# Swaps in a minibinder against a lipocalin-like protein

The target was a lipocalin-like domain-containing protein from Crepidotus variabilis. Its site comprised a strand near the C-terminus and a neighbouring patch of helix, loop and strand.

Target sequence: MPTSDGYIKTTSSGSKFMAVFTINDTNYTFSGPLGGSSQPWNCNNASVTYKSRQKDLTSSRTFEGHVGPRKVRFQLENDVTITGTLDMPIHPPNSVSGTGSWTSNFEIKNAYED

Starting 75-residue binder: DLYGPNAVLTKEDFEELLREGTMSKIVKDEDLERAIEQLRRFAKEHPDIYLRVQVQGVKIDGIYYNIVDVERKYN

Co-folded model of the target and the binder:
């Protein structure tokens, strides 16, 4: 299954997250509110695992996840997994959940240039 | 061709894109790949332009969709 690198950031309250991954020079962002979160955290090093970026990294997806002590894991409803290494450990570790939305931006150019 | 029986984007959608320079369409997850393929074919037929595309996920009444925003740019 393909894996691509990125990062995860949360707001200062920890109530929202944004995960950004670069795949073939396209940024895919998964973001939304974090249920069960009580403090901010960040992962400068994160990864997304998927089967097909065109089918999987789209729409809104529910997720369940775990934060801490040193790692983060989000399991999305469509078998997409987001993992990361916490920049700072979190104690106690806790479960999170929610619904996030994917956003992507790309260009379609004349076939002769491809 | 571009408007086969399973076309997601219509002739009116592409006419708006050419006329206004932009268009927006809400498509289901299952139709997204087809819509993007139509955009690729459209760009192939218009070698003087390229397309900037933003795809944004949304949920409406329990159903997952994507907002496809397209901007026509000149090479």
């Amino acid at each position: 299954m393909p894996t691509s690198d990125g990062y995860i950031k949360t707001t200062s309250s920890g109530s929202k997250f944004m995960a950004v991954f670069t795949i073939n020079d396209t940024n895919y962002t998964f973001s939304g509110p974090l249920g069960g979160s009580s403090q901010p955290w960040n992962c400068n090093n994160a990864s997304v695992t998927y089967k097909s970026r065109q089918k999987d990294l789209t729409s809104s997806r529910t997720f369940e996840g775990h934060v801490g002590p040193r790692k983060v894991r989000f399991q999305l409803e469509n078998d997409v997994t987001i993992t990361g290494t916490l920049d700072m450990p979190i104690h106690p570790p806790n479960s999170v959940s929610g619904t996030g939305s994917w956003t992507s931006n790309f260009e379609i150019k004349n076939a002769y240039e491809d | 061709d571009l408007y086969g029986p399973n076309a997601v984007l219509t002739k009116e959608d592409f006419e708006e894109l050419l006329r206004e320079g932009t268009m927006s369409k809400i498509v289901k997850d299952e139709d997204l790949e087809r819509a993007i393929e139509q955009l690729r074919r459209f760009a192939k037929e218009h070698p003087d332009i390229y397309l900037r595309v933003q795809v944004q996920g949304v949920k409406i009444d329990g159903i997952y969709y994507n907002i496809v925003d397209v901007e026509r740019k000149y090479n």

Binder strand 2 paired with target W102 to I108, while helix 2 and strand 3 reached target T58 to R61. All structures and binding outcomes were computed rather than measured. Residues belong to the binder unless marked as the target's, and "the template" means the best design so far.

1. Y64N replaced a strand 3 tyrosine that rested on target S60. The variant was predicted to bind far more strongly than the start and became the template. N64 kept the contact and hydrogen-bonded to that serine's backbone; shedding the bulky ring may have eased the fit.

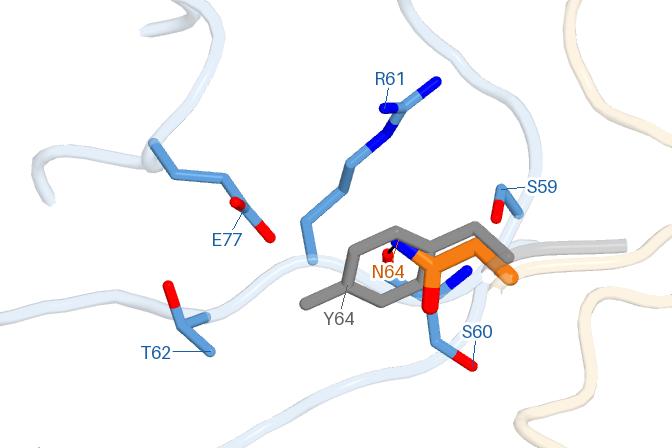
Y64N, with the old side chain gray, the new one orange, and target residues including S59, S60 and R61 blue. The close-ups each come from a single predicted structure, whose polar contacts are dashed; some don't hold up in repeat predictions, and the text doesn't count them.

2. L51M/N66R changed a strand 2 leucine paired with target I108 and a strand 3 asparagine hydrogen-bonded to target S59. Predicted affinity fell. M51 added packing on target I108, but R66 bonded to target Q54 instead, and D29 and L32 lost loop contacts. The long arginine may have unsettled that patch.

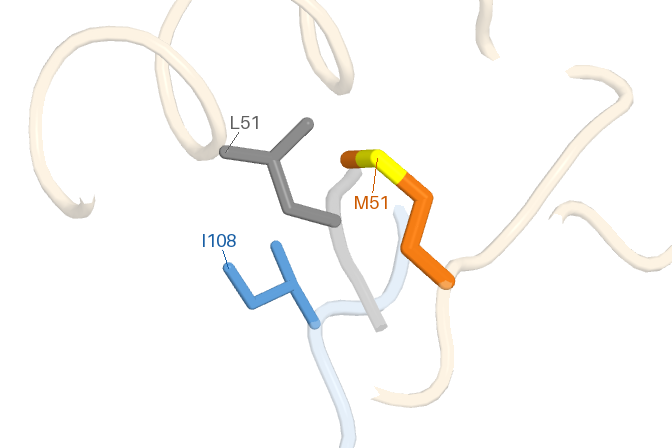
L51M beside target I108.

3. Q56K/V58L altered strand 2 residues that grazed target W102 and T103, and target S60, respectively. The modelled binder held on more tightly and became the template. K56 packed against target T103, L58 made a backbone hydrogen bond to target S59, and K59 gained a salt bridge to target E77. These gains apparently outweighed losing the N64 hydrogen bond.

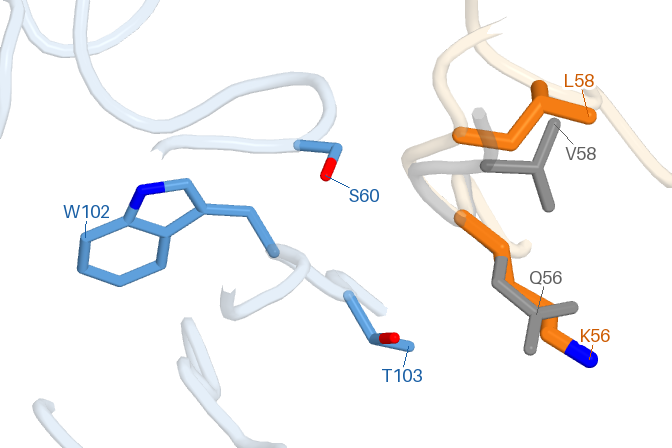
Q56K/V58L with target S60, W102 and T103.

4. I36F/K44L/P47S covered helix 2 and the following loop, where I36 lay against target F106 and the others skimmed target N110. The candidate was expected to bind less readily. The new residues made similar contacts, but L58 lost its backbone bond, perhaps because the larger ring shifted the binder.

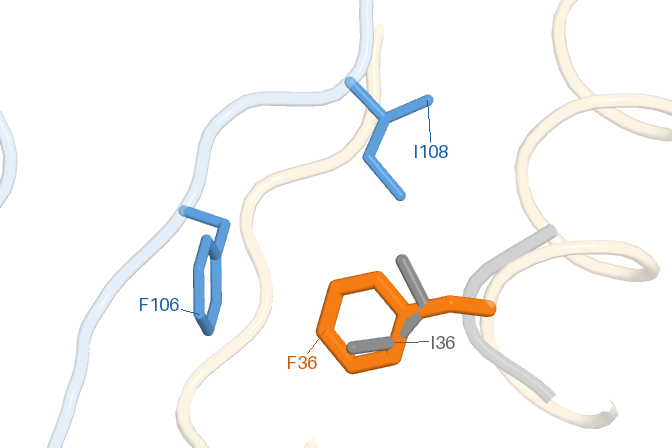
I36F near target F106 and I108.

5. E33L/K44E replaced helix 2 residues that brushed target Q54 and K55, and target N110, respectively. Predicted binding was on par with the template, which was retained. L33 packed against target Q54 and K55 while E44 stayed marginal, suggesting that these peripheral contacts mattered little.

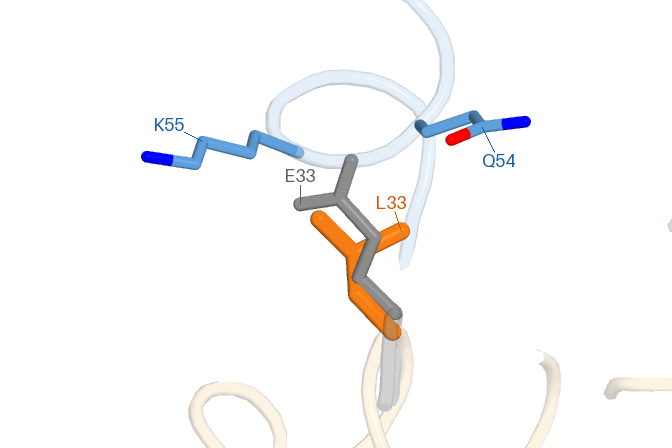
E33L beside target Q54 and K55.

6. L39I/R52I changed a helix 2 leucine just reaching target I108 and a strand 2 arginine salt-bridged to target E107. Computed affinity went down. I39 packed on target I108, but the salt bridge disappeared, as did the L58 and Y65 backbone bonds to target S59. Losing the charge pair probably contributed.

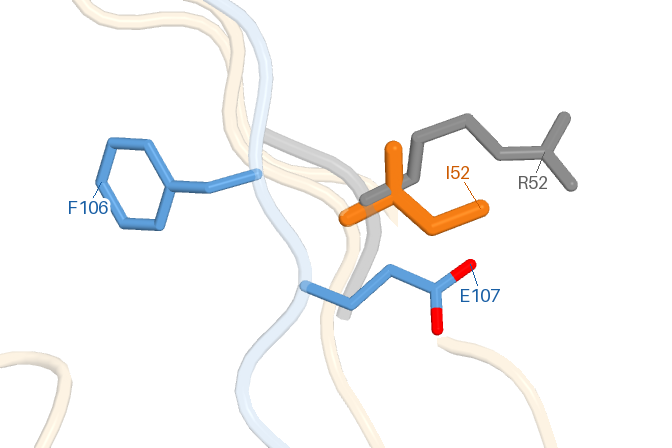
R52I with target F106 and E107.

7. D29N/L32F/K44L altered helix 2, where D29 formed a salt bridge with target R61, both D29 and L32 contacted target T58, and K44 grazed target N110. The modelled binder held on far more loosely. N29 and F32 still met target T58, but the salt bridge was gone, along with several strand 2 contacts. Neutralising D29 was a plausible cause, though not isolated.

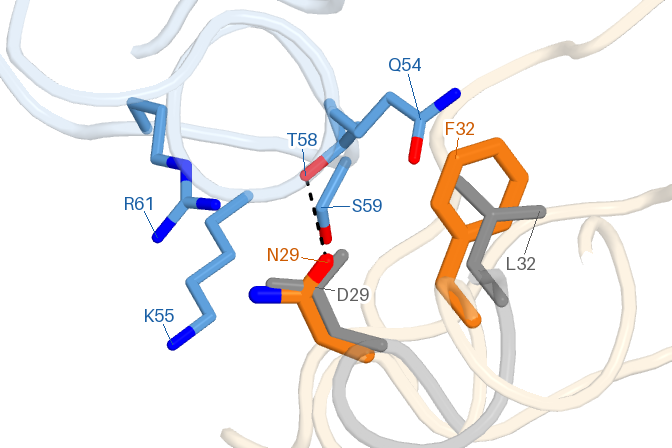
D29N/L32F near target T58, S59 and R61.

8. D29L/G57Q replaced the same aspartate and a strand 2 glycine whose backbone paired with target W102. The candidate was predicted to bind far less readily. L29 made no lasting contact, and Q57 lay against target S59 with the pairing broken. Either the lost charge or crowding at position 57 could explain this.

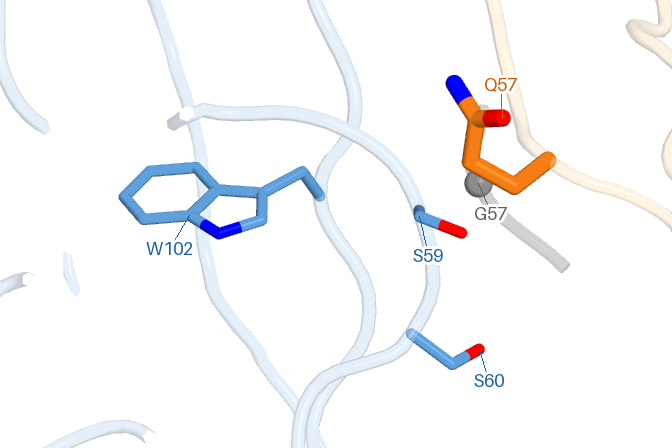
G57Q with target S59, S60 and W102.

9. Y65S shortened a strand 3 residue that made a backbone hydrogen bond to target S59. Much weaker binding was predicted, and the binder could not be placed reliably. Serine could make the same backbone bond, so that contact did not explain the result; the ring may have supported the binder's fold.

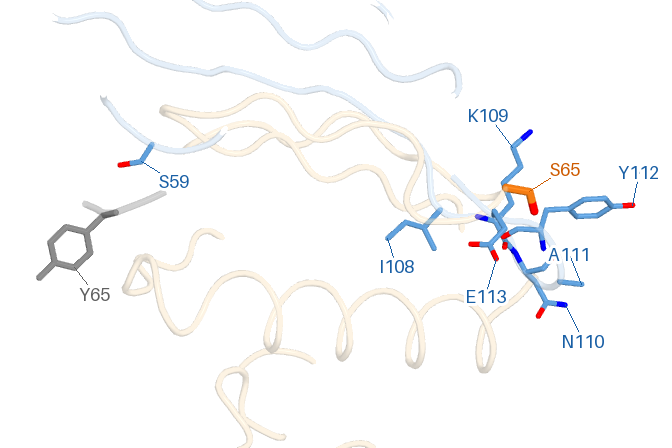
Y65S laid onto the template's pose, with target S59 and I108 to E113.

10. I36M/R40K/L58S changed helix 2 residues resting on target F106 and I108, plus the strand 2 leucine bonded to target S59. Predicted affinity dropped. M36 and K40 preserved the packing, but positions 58 and 65 lost their backbone bonds. Leucine may have helped hold those backbones in place.

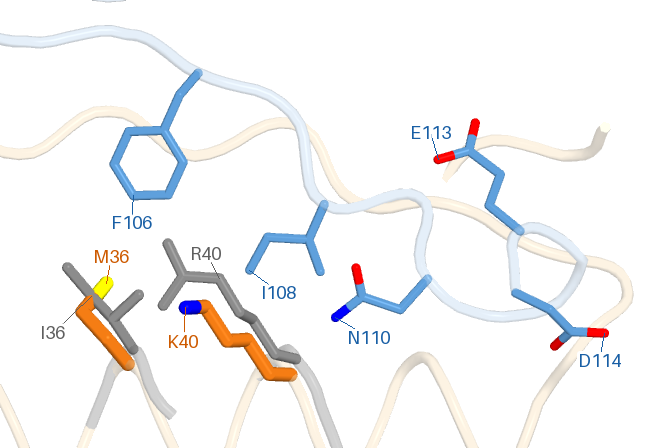
I36M/R40K near target F106, I108 and N110.

11. V53F/V55R/L58K altered that leucine and two strand 2 valines, which paired with the target strand and packed against target F106. The binder was expected to hold on far more loosely. No reliable arrangement emerged, so contacts could not be compared; added bulk and charge probably suited this hydrophobic patch poorly.

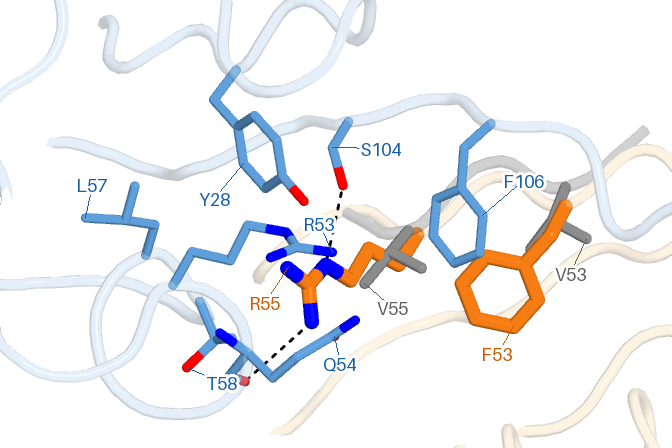
V53F/V55R with target L57, T58, S104 and F106.

12. I49F/G57L replaced a strand 2 isoleucine skimming target N110 and the glycine paired with target W102. The candidate was computed to bind far less readily, and its placement was uncertain. As in candidate 8, a side chain at position 57 may have obstructed strand pairing.

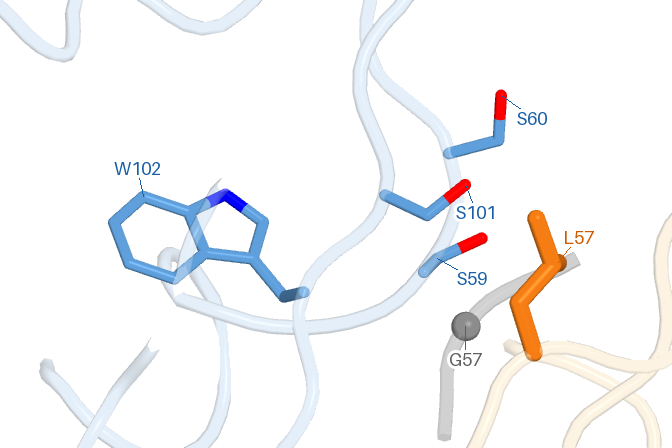
G57L near target S59, S60, S101 and W102.

13. R40K/A43V/N64L involved helix 2, where R40 lay on target I108 and A43 grazed target I108 and N110, and strand 3, where N64 touched target S59. The modelled binder held on more tightly and became the template. V43 packed against target I108, K109 and N110, with a backbone hydrogen bond to the last. K40 kept its contact, L39 joined it, and L64 made little contact. Valine plausibly filled a gap, although no candidate tested it alone.

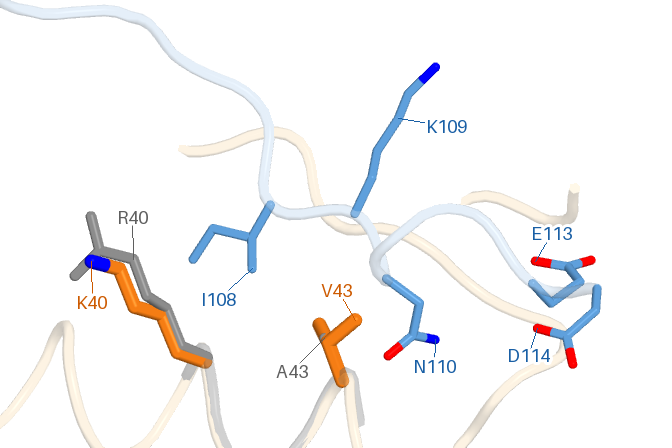
R40K/A43V with target I108, K109 and N110.

14. K44Y/H46Q changed residues in helix 2 and the next loop that both brushed target N110. Predicted affinity was about level, and the template stayed. Y44 reached target Y112 and Q46 had no persistent contact, again suggesting little to gain at the rim.

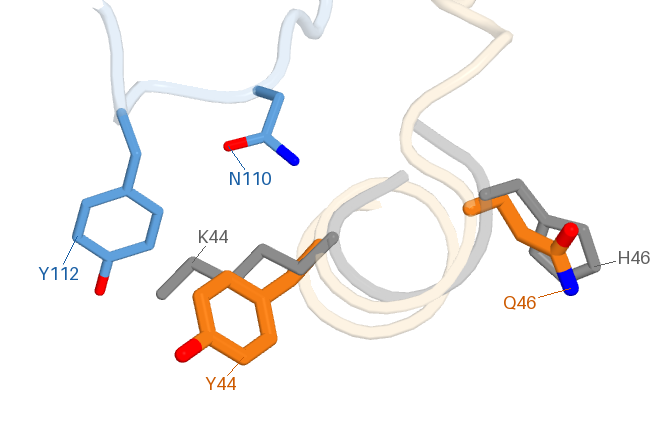
K44Y/H46Q near target N110 and Y112.

15. G57H/L58G replaced the strand 2 residues bonded to target W102 and S59. The modelled binder held on much more loosely. Both bonds vanished, H57 lay against target T58 and S59, and D29 lost its contacts. Histidine may have intruded on the loop, while G58 may have made the strand too flexible.

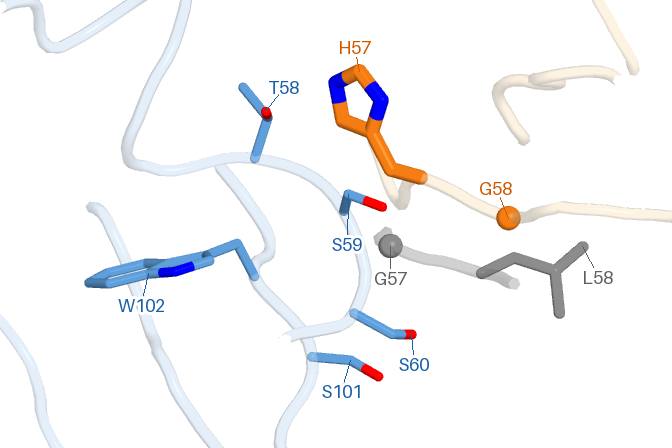
G57H/L58G with target T58, S59 and W102.

16. D29Q/R52K/N66A altered the salt-bridge partners of target R61 and E107 and the strand 3 asparagine bonded to target S59. The candidate was predicted to bind far less readily. K52 still touched target E107, but both salt bridges and the N66 hydrogen bond were lost, probably a cumulative penalty.

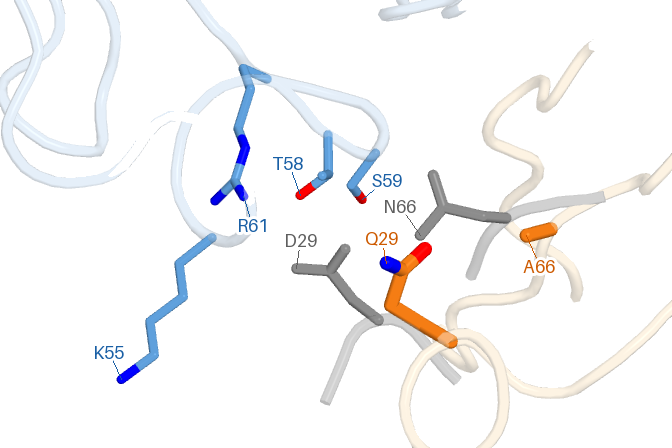
D29Q/N66A near target T58, S59 and R61.

Candidate 13 was the best overall. It carried R40K/A43V/Q56K/V58L/Y64L and was predicted to bind far more strongly than the start, through a confidently modelled interface.

Final sequence: DLYGPNAVLTKEDFEELLREGTMSKIVKDEDLERAIEQLKRFVKEHPDIYLRVQVKGLKIDGILYNIVDVERKYN

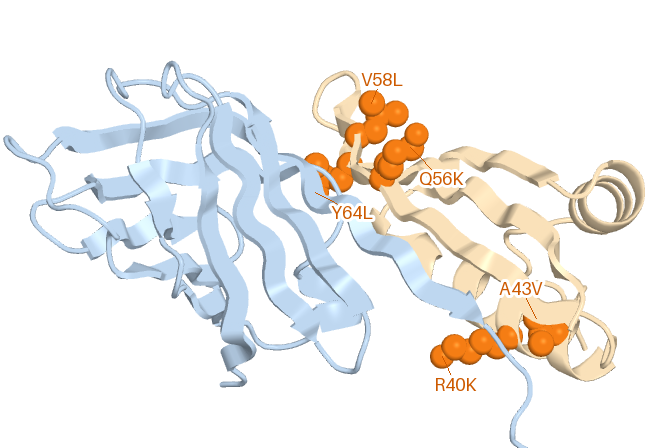
The final complex, with the target pale blue, the binder pale orange and side chains differing from the start as orange spheres.

The predictions favored a binder strand paired with target I108, F106, S104 and W102 through L51, V53, V55 and G57, with compact hydrophobic residues at 53 and 55 and glycine at 57. Aliphatic helix residues at 36, 39 and 43 covered target F106 and I108. Around target S59, the preferred set was leucine at 58, tyrosine at 65 and asparagine at 66, with something smaller than tyrosine at 64. D29, R52 and K59 supplied complementary charges for target R61, E107 and E77.

The predictions disfavored shrinking Y65 to serine and, on the evidence of combined swaps, adding a side chain at 57, neutralising D29 or R52, replacing N66, or putting bulk and charge in place of the strand valines. Extra packing at 33 and 44 brought no evident predicted gain.